# Guess the Swap: an Antibody Fv against a Hydroxylase-like Domain

The target is the gamma-butyrobetaine hydroxylase-like domain-containing protein from Ferrovibrio sp.

Target sequence: MLLAMAAAAVQPDFSGADAPDEIILGDDGRRLELRFPDDAGLAVDADTLRAACRCAWCTKAKVEGAFPGGFSGLRITQIRPIGTYAVNLHFSDGHDRGVFPWSYLRQIAAPGG

Starting antibody Fv, heavy chain (H:) and light chain (L:): VH: EVQLVESGGGLVQPGGSLRLSCAASGFDVDDYFIHWVRQAPGKGLEWVGWILASFGDTDYADSVKGRFTISADTSKNTAYLQMNSLRAEDTAVYYCAREFQGLDYWGQGTLVTVSS VL: DIQMTQSPSSLSASVGDRVTITCRASQDIKNWLAWYQQKPGKAPKLLIYSASSLQSGVPSRFSGSGSGTDFTLTISSLQPEDFATYYCQQSYSLPLTFGQGTKVEIK

Co-folded model of the target and the binder:
């Protein structure tokens, strides 16, 4: 377990050309907040991130029609960097396989995306 | 047990093509960045490129851009390196490696020799 | 591209010696630095990630230090199985780049 999260306070040092300046776990783990250089901050709730997971298990579940129709009340319990290009997110439902590239996080957080 | 096994290396003439395979076991290949790294005989390590199969994202070293293509077949839990327009300087042992924190698991390597 | 320069290119040492290998980045890479060990005919093996974090299963005689541009791998008491070539590697930006290697030989 590389990161243990307290509410709102954990800020892993992600650095690199495409990485955000800050990653803040807000609302007691219910929201991921990203601050990029020269950009306004972005925020995504944990339920949205969990629904957007593209890991092998989630992809299979979606193809087979077994993926849940929605998620409610989830928290992010751990953020684990993968190089300077992505994070692995662990969720309070025990799901820990999701990889989220920075560009994908921006898409999820963007209006309409 | 996490394991990666490369295959498909061999002797090929300049301008030829070859496809390498990286078969993964003990983890799902589309959940990790899979890197290709090569080592010319008696030389150091050179990064070739990577894939994140769940997104179809790839990137390449300038020395191989336009000639090499990385892909994956998630049903076979295997990544591939398609090498086209091969040159003598592409002669190397080719490794695939998984990234977690650092490149924590590597295959045994497969030798590619580009020679007339 | 970020260039990684290792020093020395080779060294000879005896079992029990303290060995220090340095790695210099051409720009600030913060702590995004890994160290690998490679024995002849074998794949590299990860020793250290994030400049100073010891990979699981790696003996505690290996340690890493540094940040920014200057990094050090230390073997506190060299063992017979430590004769190998060592590489640093930055993961701060693409393309990933390696140092040219440091060969540690028996004396």
């Amino acid at each position: 377990m590389l990161l243990a999260m307290a509410a709102a306070a954990v800020q892993p040092d992600f650095s690199g050309a495409d990485a955000p300046d800050e990653i803040i776990l807000g609302d007691d783990g219910r929201r991921l907040e990203l601050r990029f250089p020269d950009d306004a901050g972005l925020a995504v709730d944990a339920d949205t991130l969990r629904a957007a997971c593209r890991c092998a298990w989630c992809t299979k579940a979606k193809v087979e029609g077994a993926f849940p129709g929605g998620f409610s009340g989830l928290r992010i319990t751990q953020i684990r960097p993968i190089g300077t290009y992505a994070v692995n997110l662990h969720f309070s439902d025990g799901h820990d396989r999701g990889v989220f590239p920075w560009s994908y996080l921006r898409q999820i957080a963007a209006p309409g995306g | 047990e996490v394991q990666l096994v490369e295959s498909g290396g061999g002797l090929v003439q300049p301008g030829g093509s070859l496809r390498l395979s990286c078969a993964a076991s003990g983890f799902d290949v589309d959940d990790y960045f899979i890197h290709w790294v090569r080592q010319a005989p008696g030389k150091g390590l050179e990064w070739v490129g990577w894939i994140l199969a769940s997104f179809g994202d790839t990137d390449y070293a300038d020395s191989v851009k336009g000639r090499f293509t990385i892909s994956a077949d998630t049903s076979k839990n295997t990544a591939y390196l398609q090498m086209n327009s091969l040159r003598a300087e592409d002669t190397a042992v080719y490794y695939c490696a998984r990234e977690f924190q650092g490149l924590d698991y590597w295959g045994q390597g497969t030798l590619v020799t580009v020679s007339s | 591209d970020i260039q990684m320069t290792q020093s020395p290119s080779s060294l000879s040492a005896s079992v029990g010696d303290r060995v220090t290998i340095t790695c210099r980045a051409s720009q600030d890479i913060k702590n995004w630095l890994a160290w690998y060990q490679q024995k002849p005919g074998k794949a590299p093996k990860l020793l250290i990630y994030s400049a100073s974090s010891l990979q699981s299963g790696v003996p505690s005689r290996f340690s890493g230090s540094g940040s920014g541009t200057d990094f050090t791998l230390t073997i506190s008491s060299l063992q017979p199985e430590d004769f190998a070539t060592y590489y640093c590697q930055q993961s701060y930006s693409l393309p990933l780049t390696f140092g040219q290697g440091t060969k540690v030989e028996i004396k």

Every structure here is a computer model, and every verdict on binding is calculated from such models, not measured. Residues are numbered sequentially along each chain.

## H:H35Y, L:W32L and L:L96W

Are H:H35Y in CDR-H1, L:W32L in CDR-L1 and L:L96W in CDR-L3 harmful or helpful to the starting design, the first current lead?

Harmful, apparently, and by a wide margin in the prediction. The starting design stays the current lead. In it, L:Trp32 lies against target Pro81, Gly83 and Thr84, while H:His35 and L:Leu96 make only slight contact with target Tyr85. The candidate yields no reliable modelled pose, so its contacts can't be read. Two of the swaps bring in bulkier aromatic side chains, so crowding is one possible reason, but the three effects can't be separated.

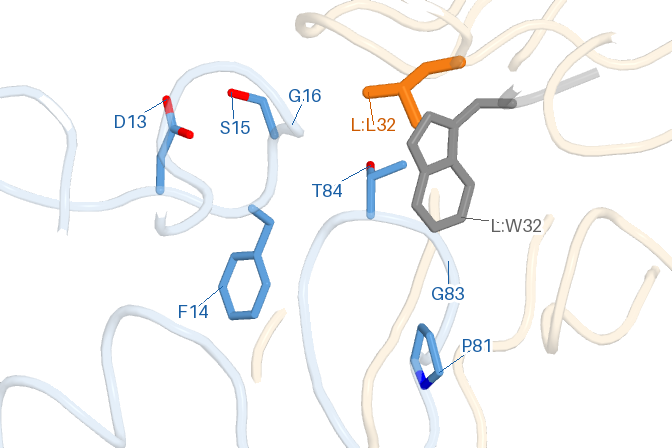
Close-up of L:W32L, with the old side chain in gray, the new one in orange and target residues, including Pro81, Gly83 and Thr84, in blue. Only one of the repeated predictions is pictured each time, with dashes for its possible hydrogen bonds; the text counts only contacts that most of the models share.

## L:S91T

May I ask you to tell me whether the L:S91T variant, a swap in CDR-L3, binds the target less or more avidly than the current lead?

About equally avidly, by prediction, so L:Ser91 stays. The backbone of L:Ser91 hydrogen-bonds to target Thr84. In the candidate, L:Thr91 has only faint contact with target Gly83 and Thr84. Serine and threonine are both small and carry a hydroxyl, which may be why so little changes, though the contacts don't explain why losing the hydrogen bond costs nothing.

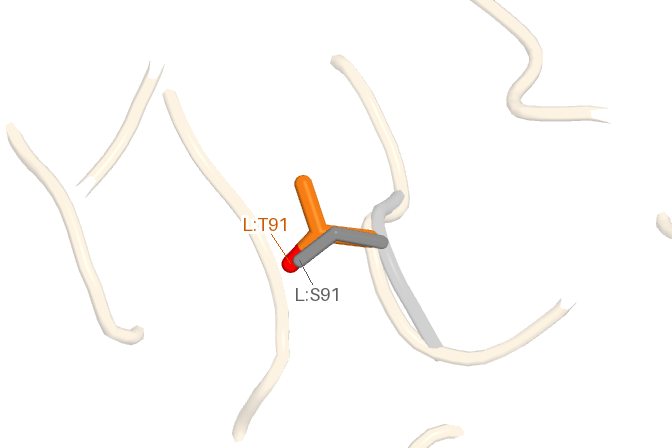
Close-up of L:S91T, the old binder laid onto the new pose, with no target residue close enough to be drawn.

## H:D31I and L:Y92F

How does pairing H:D31I in CDR-H1 with L:Y92F in CDR-L3 look for binding?

Promising: predicted binding improves, and both swaps carry forward. H:Asp31 bonds to the backbone of target Ala56 and forms a salt bridge with target Arg97. H:Ile31 instead lies against Arg97 and Val99. The pose shifts, and the neighboring H:Asp30 takes over both the Ala56 hydrogen bond and the Arg97 salt bridge, while H:Tyr32 gains a hydrogen bond to target Arg80. On the light chain, the backbone of residue 92 trades its bond to Thr84 for one with the backbone of Gly16, and the phenyl ring sits against Ala17. Perhaps the new lead gains apolar contact without giving up its charge pairing, but the two swaps aren't tested apart.

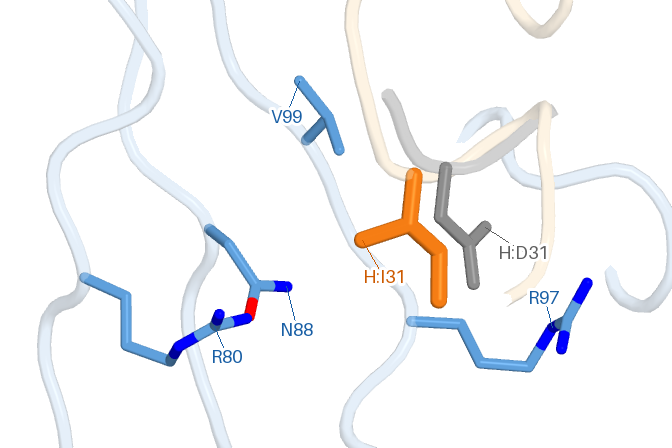
Close-up of H:D31I, the old binder laid onto the new pose, with target Arg80, Asn88, Arg97 and Val99.

## H:F33P, L:W32M and L:F92M

After H:F33P in CDR-H1, L:W32M in CDR-L1 and L:F92M in CDR-L3, how well does this binder bind?

Probably better than before, and all three swaps carry forward. H:Phe33 touches target Phe14, Ile82, Tyr85 and Ala86; H:Pro33 keeps only Ile82 and Tyr85. L:Trp32 sits against Ala19 and Thr84, whereas L:Met32 meets Gly16 and Thr84. L:Met92 keeps the backbone bond with Gly16 and touches both Gly16 and Ala17. Elsewhere, H:Asp30 gains contact with Cys55 and Ala56, and H:Gln101 with Pro81. Methionine's flexible, apolar chain may suit the small target residues here, but no single swap can claim the gain.

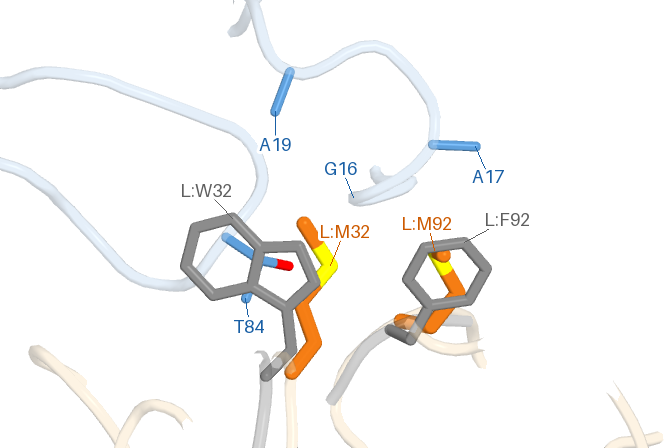
Close-up of L:F92M and L:W32M, with target Gly16, Ala17, Ala19 and Thr84.

## H:D30E, H:Y32K and L:M32A

Are H:D30E and H:Y32K, both in CDR-H1, together with L:M32A in CDR-L1, harmful or helpful?

Harmful, apparently: the predicted loss is large, and the current lead stands. There, H:Asp30 touches target Cys55 and Ala56, bonds to the Ala56 backbone and pairs with Arg97. H:Tyr32 bonds to Arg80 and lies against Ile82, and L:Met32 covers Gly16 and Thr84. The candidate has no trustworthy modelled pose to compare. One plausible factor is H:Lys32, which puts a positive charge where the lead's tyrosine meets positively charged Arg80, but the swaps arrive together.

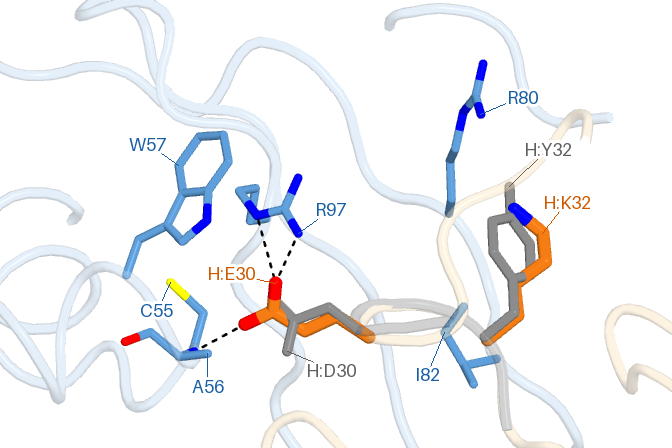
Close-up of H:D30E and H:Y32K, with target residues including Cys55, Ala56, Arg80, Ile82 and Arg97.

## H:S54D, L:M32H and L:M92F

May I ask you to tell me whether the variant with H:S54D in CDR-H2, L:M32H in CDR-L1 and L:M92F in CDR-L3 binds less or more avidly than the current lead?

Far less avidly, by prediction, so none of the three is kept. H:Ser54 makes only slight contact with the target; H:Asp54 reaches Cys55 and bonds to the backbone of Ala56. Meanwhile H:Asp30 loses its own bond to that backbone and its contact with Cys55, and H:Gln101 leaves Pro81. L:His32 retains Thr84 but not Gly16. L:Phe92 keeps its backbone bond with Gly16 and its contact with Ala17. The new aspartate may simply replace what H:Asp30 already supplies, yet the contacts don't account for so large a drop.

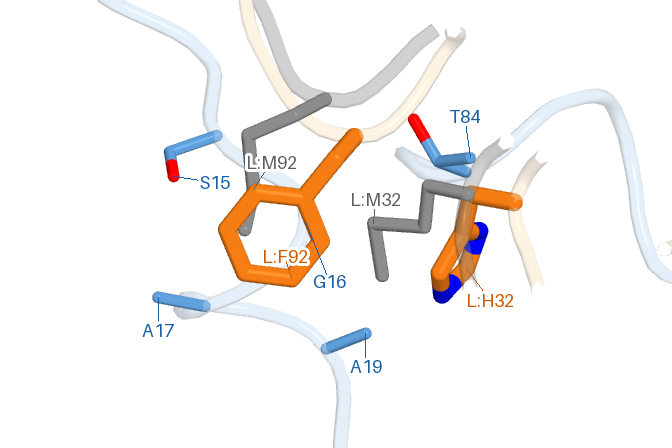
Close-up of L:M92F and L:M32H, with target Ser15, Gly16, Ala17, Ala19 and Thr84.

## L:S91T on the new background

How does L:S91T look for binding now that the residues around it in the current lead have changed?

Promising: predicted binding improves, and L:Thr91 is carried forward. Before and after, the backbone at this CDR-L3 position hydrogen-bonds to target Thr84. The listed contacts therefore don't explain the gain. The same swap is neutral on the starting design, so its value seems to depend on its surroundings.

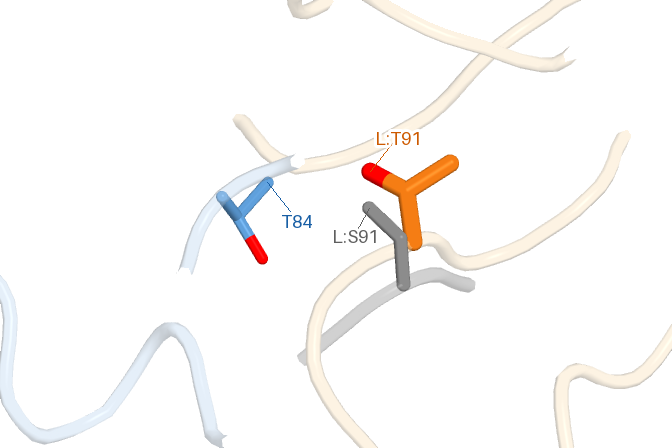
Close-up of L:S91T, with target Thr84.

## H:D57V

After H:D57V in CDR-H2, how well does this binder bind?

Probably about as well as before, so H:Asp57 stays. Both aspartate and valine rest against target Phe14, though H:Phe100 loses its contact with Arg80 in the candidate. Valine is the more natural partner for an aromatic ring, but since the contact already exists, there may be little to gain.

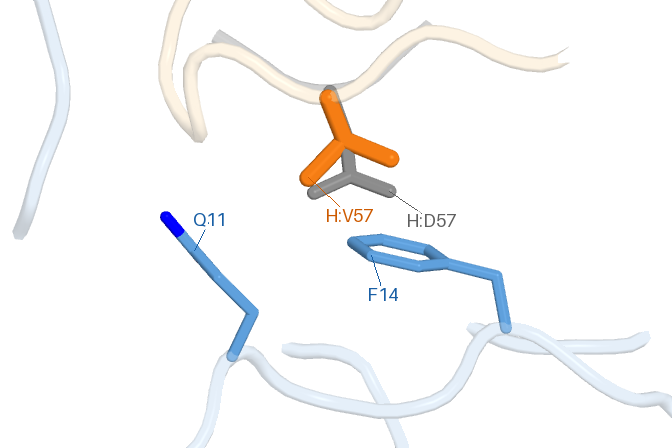
Close-up of H:D57V, with target Gln11 and Phe14.

## H:Y32W

Is H:Y32W, in CDR-H1, harmful or helpful?

Neither, apparently: the prediction barely moves, and H:Tyr32 stays. The tyrosine hydrogen-bonds to target Arg80 and lies against Ile82. The tryptophan gives up that bond but rests against both residues, while H:Phe100 loses Arg80. Broader aromatic contact may offset the missing hydrogen bond.

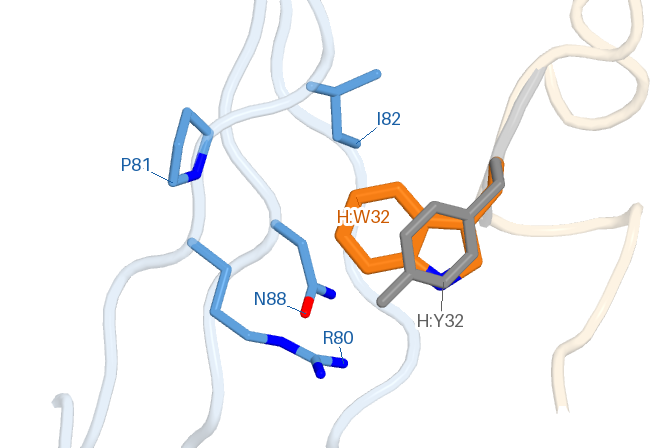
Close-up of H:Y32W, with target Arg80, Pro81, Ile82 and Asn88.

## L:L94M

May I ask you to tell me whether the L:L94M variant, a swap in CDR-L3, binds the target less or more avidly than the current lead?

More avidly, by prediction, and L:Met94 is carried forward. L:Leu94 has no lasting contact with the target, whereas L:Met94 lies against Tyr85. Nearby, L:Ser93 gains a hydrogen bond to target Ser15. The longer, more flexible methionine probably reaches a surface that leucine misses. As the only swap, it is the sole change behind the predicted gain.

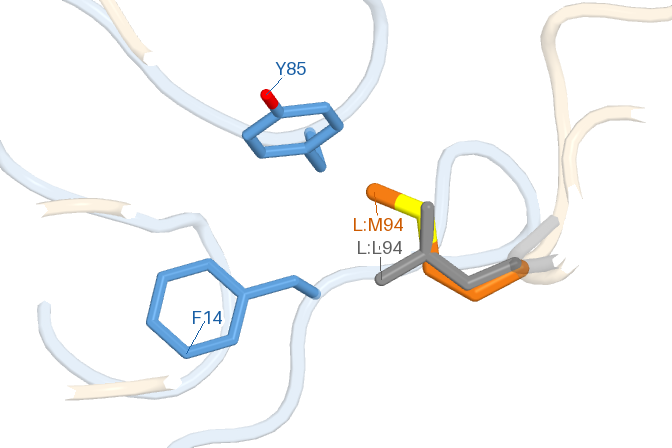
Close-up of L:L94M, with target Phe14 and Tyr85.

## H:D57V and L:N31S

How does H:D57V in CDR-H2, joined by L:N31S in CDR-L1, look for binding?

Unremarkable, with predicted binding unchanged, and neither swap is kept. Residue H:57 again touches target Phe14 in either form, and L:31 has no stable target contact as asparagine or serine. H:Pro33 loses Tyr85, without visible cost. A position that doesn't meet the target may well tolerate a small polar exchange.

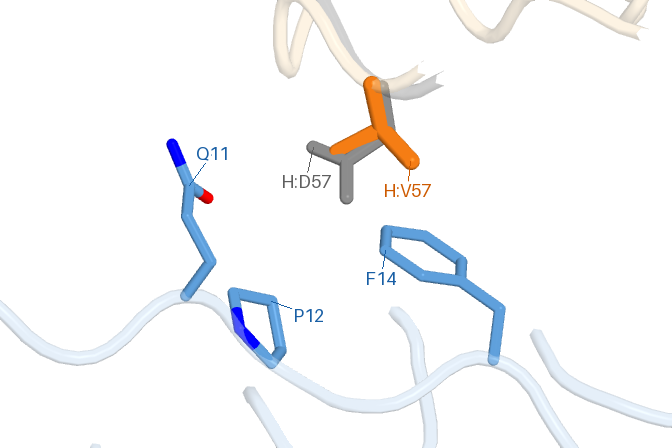
Close-up of H:D57V, with target Gln11, Pro12 and Phe14.

## H:D57V and H:L103F

After H:D57V in CDR-H2 and H:L103F in CDR-H3, how well does this binder bind?

Probably about as well as before, so the current lead is unchanged. H:Val57 keeps the contact with target Phe14, and H:103 doesn't engage the target steadily in either form. H:Leu52 loses Val99. With the direct contacts at both swapped positions unaltered, a flat result is unsurprising.

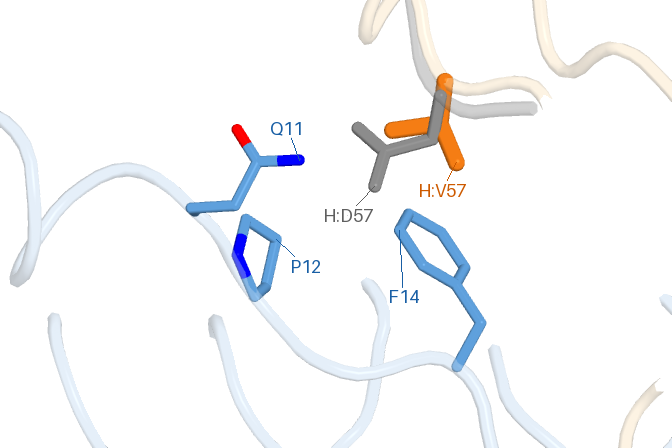
Close-up of H:D57V, with target Gln11, Pro12 and Phe14.

## H:D30Q and H:L52R

Are H:D30Q in CDR-H1 and H:L52R in CDR-H2 harmful or helpful?

Harmful, apparently, with a large predicted loss; both are dropped. H:Asp30 touches Cys55 and Ala56, bonds to the Ala56 backbone and pairs with Arg97. H:Gln30 keeps only faint contact with Ala56 and Trp57. H:Leu52 lies against Phe14 and Val99, while H:Arg52 meets Phe14 and Tyr85. Contacts from H:Pro33, H:Phe55 and H:Thr74 also disappear. Neutral glutamine can't form the salt bridge with Arg97, a likely part of the loss, though H:L52R may share the blame.

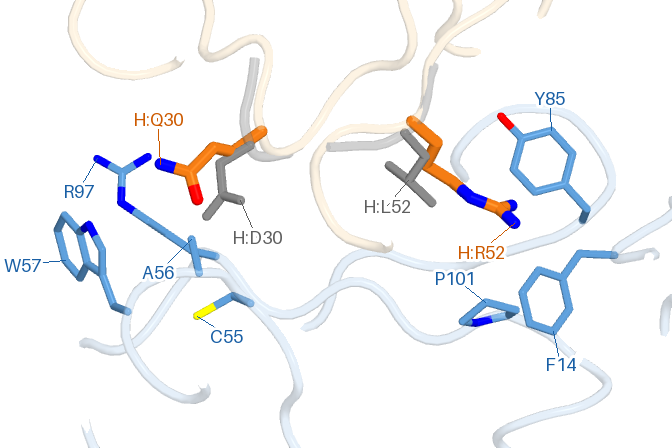
Close-up of H:D30Q and H:L52R, with target residues including Phe14, Cys55, Ala56, Tyr85 and Arg97.

## H:D30W and H:F100M

May I ask you to tell me whether the variant with H:D30W in CDR-H1 and H:F100M in CDR-H3 binds less or more avidly than the current lead?

Less avidly, by prediction, so both original residues stay. H:Trp30 still covers Cys55 and Ala56 but loses the backbone bond to Ala56 and the salt bridge with Arg97. H:Met100 keeps Pro81 and the backbone bond with Gly83 but loses Arg80. Tryptophan's surface may not make up for aspartate's charge, though the paired swap leaves this uncertain.

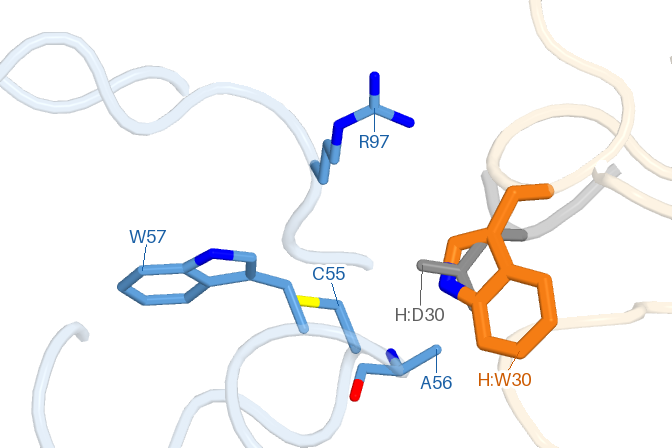
Close-up of H:D30W, with target Cys55, Ala56, Trp57 and Arg97.

## H:L103F

How does H:L103F, alone in CDR-H3, look for binding?

Unremarkable, with predicted binding unchanged, and H:Leu103 stays. Neither leucine nor phenylalanine makes steady contact with the target, which probably explains the indifference.

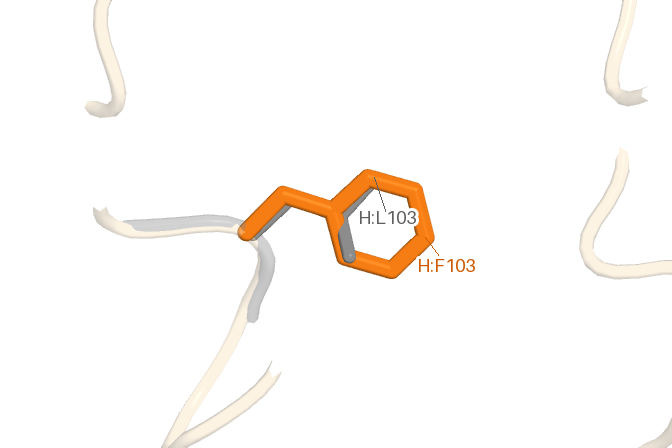
Close-up of H:L103F, with no target residue close enough to be drawn.

## The design that comes out ahead

The overall best is the lead established with L:L94M. It carries H:D31I, H:F33P, L:W32M, L:S91T, L:Y92M and L:L94M, and is predicted to bind far better than the starting design.

Final antibody Fv: VH: EVQLVESGGGLVQPGGSLRLSCAASGFDVDIYPIHWVRQAPGKGLEWVGWILASFGDTDYADSVKGRFTISADTSKNTAYLQMNSLRAEDTAVYYCAREFQGLDYWGQGTLVTVSS VL: DIQMTQSPSSLSASVGDRVTITCRASQDIKNMLAWYQQKPGKAPKLLIYSASSLQSGVPSRFSGSGSGTDFTLTISSLQPEDFATYYCQQTMSMPLTFGQGTKVEIK

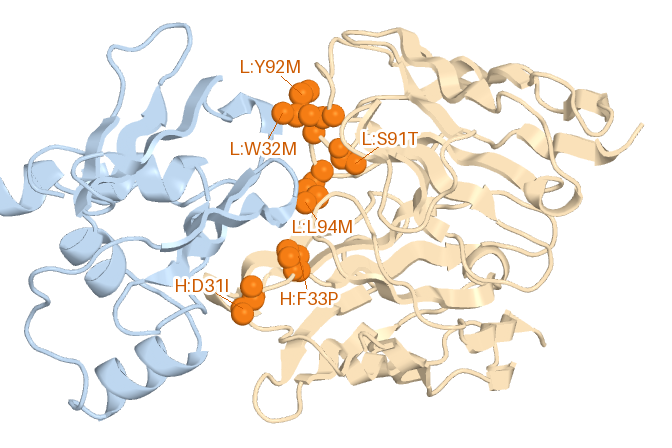
The whole final complex, target pale blue and binder pale orange, with side chains that differ from the start as orange spheres.

## What this target wants from a binder

The predictions favor a negative charge at H:30, facing target Arg97 and the Ala56 backbone. Aspartate does this in the final design; candidates with glutamate, glutamine or tryptophan there all fall back, though always alongside other swaps. Beside it, they favor apolar isoleucine at H:31 and compact proline at H:33, both adopted in groups. At H:32, an aromatic side chain suits Arg80 and Ile82, and tyrosine and tryptophan score alike.

On the light chain, methionine at L:32 and L:92 accompanies a gain against Gly16, Ala17 and Thr84, while L:94 has the clearest support: methionine, tested alone, reaches Tyr85. Threonine at L:91 helps only on the later background. H:57 and H:103 tolerate the swaps tried, so they offer little leverage.

What to avoid is less certain, because the failures come in groups. The predictions advise caution about adding positive charge at H:32 or H:52, near a surface that already has Arg80 and Arg97, and about losing the aspartate at H:30.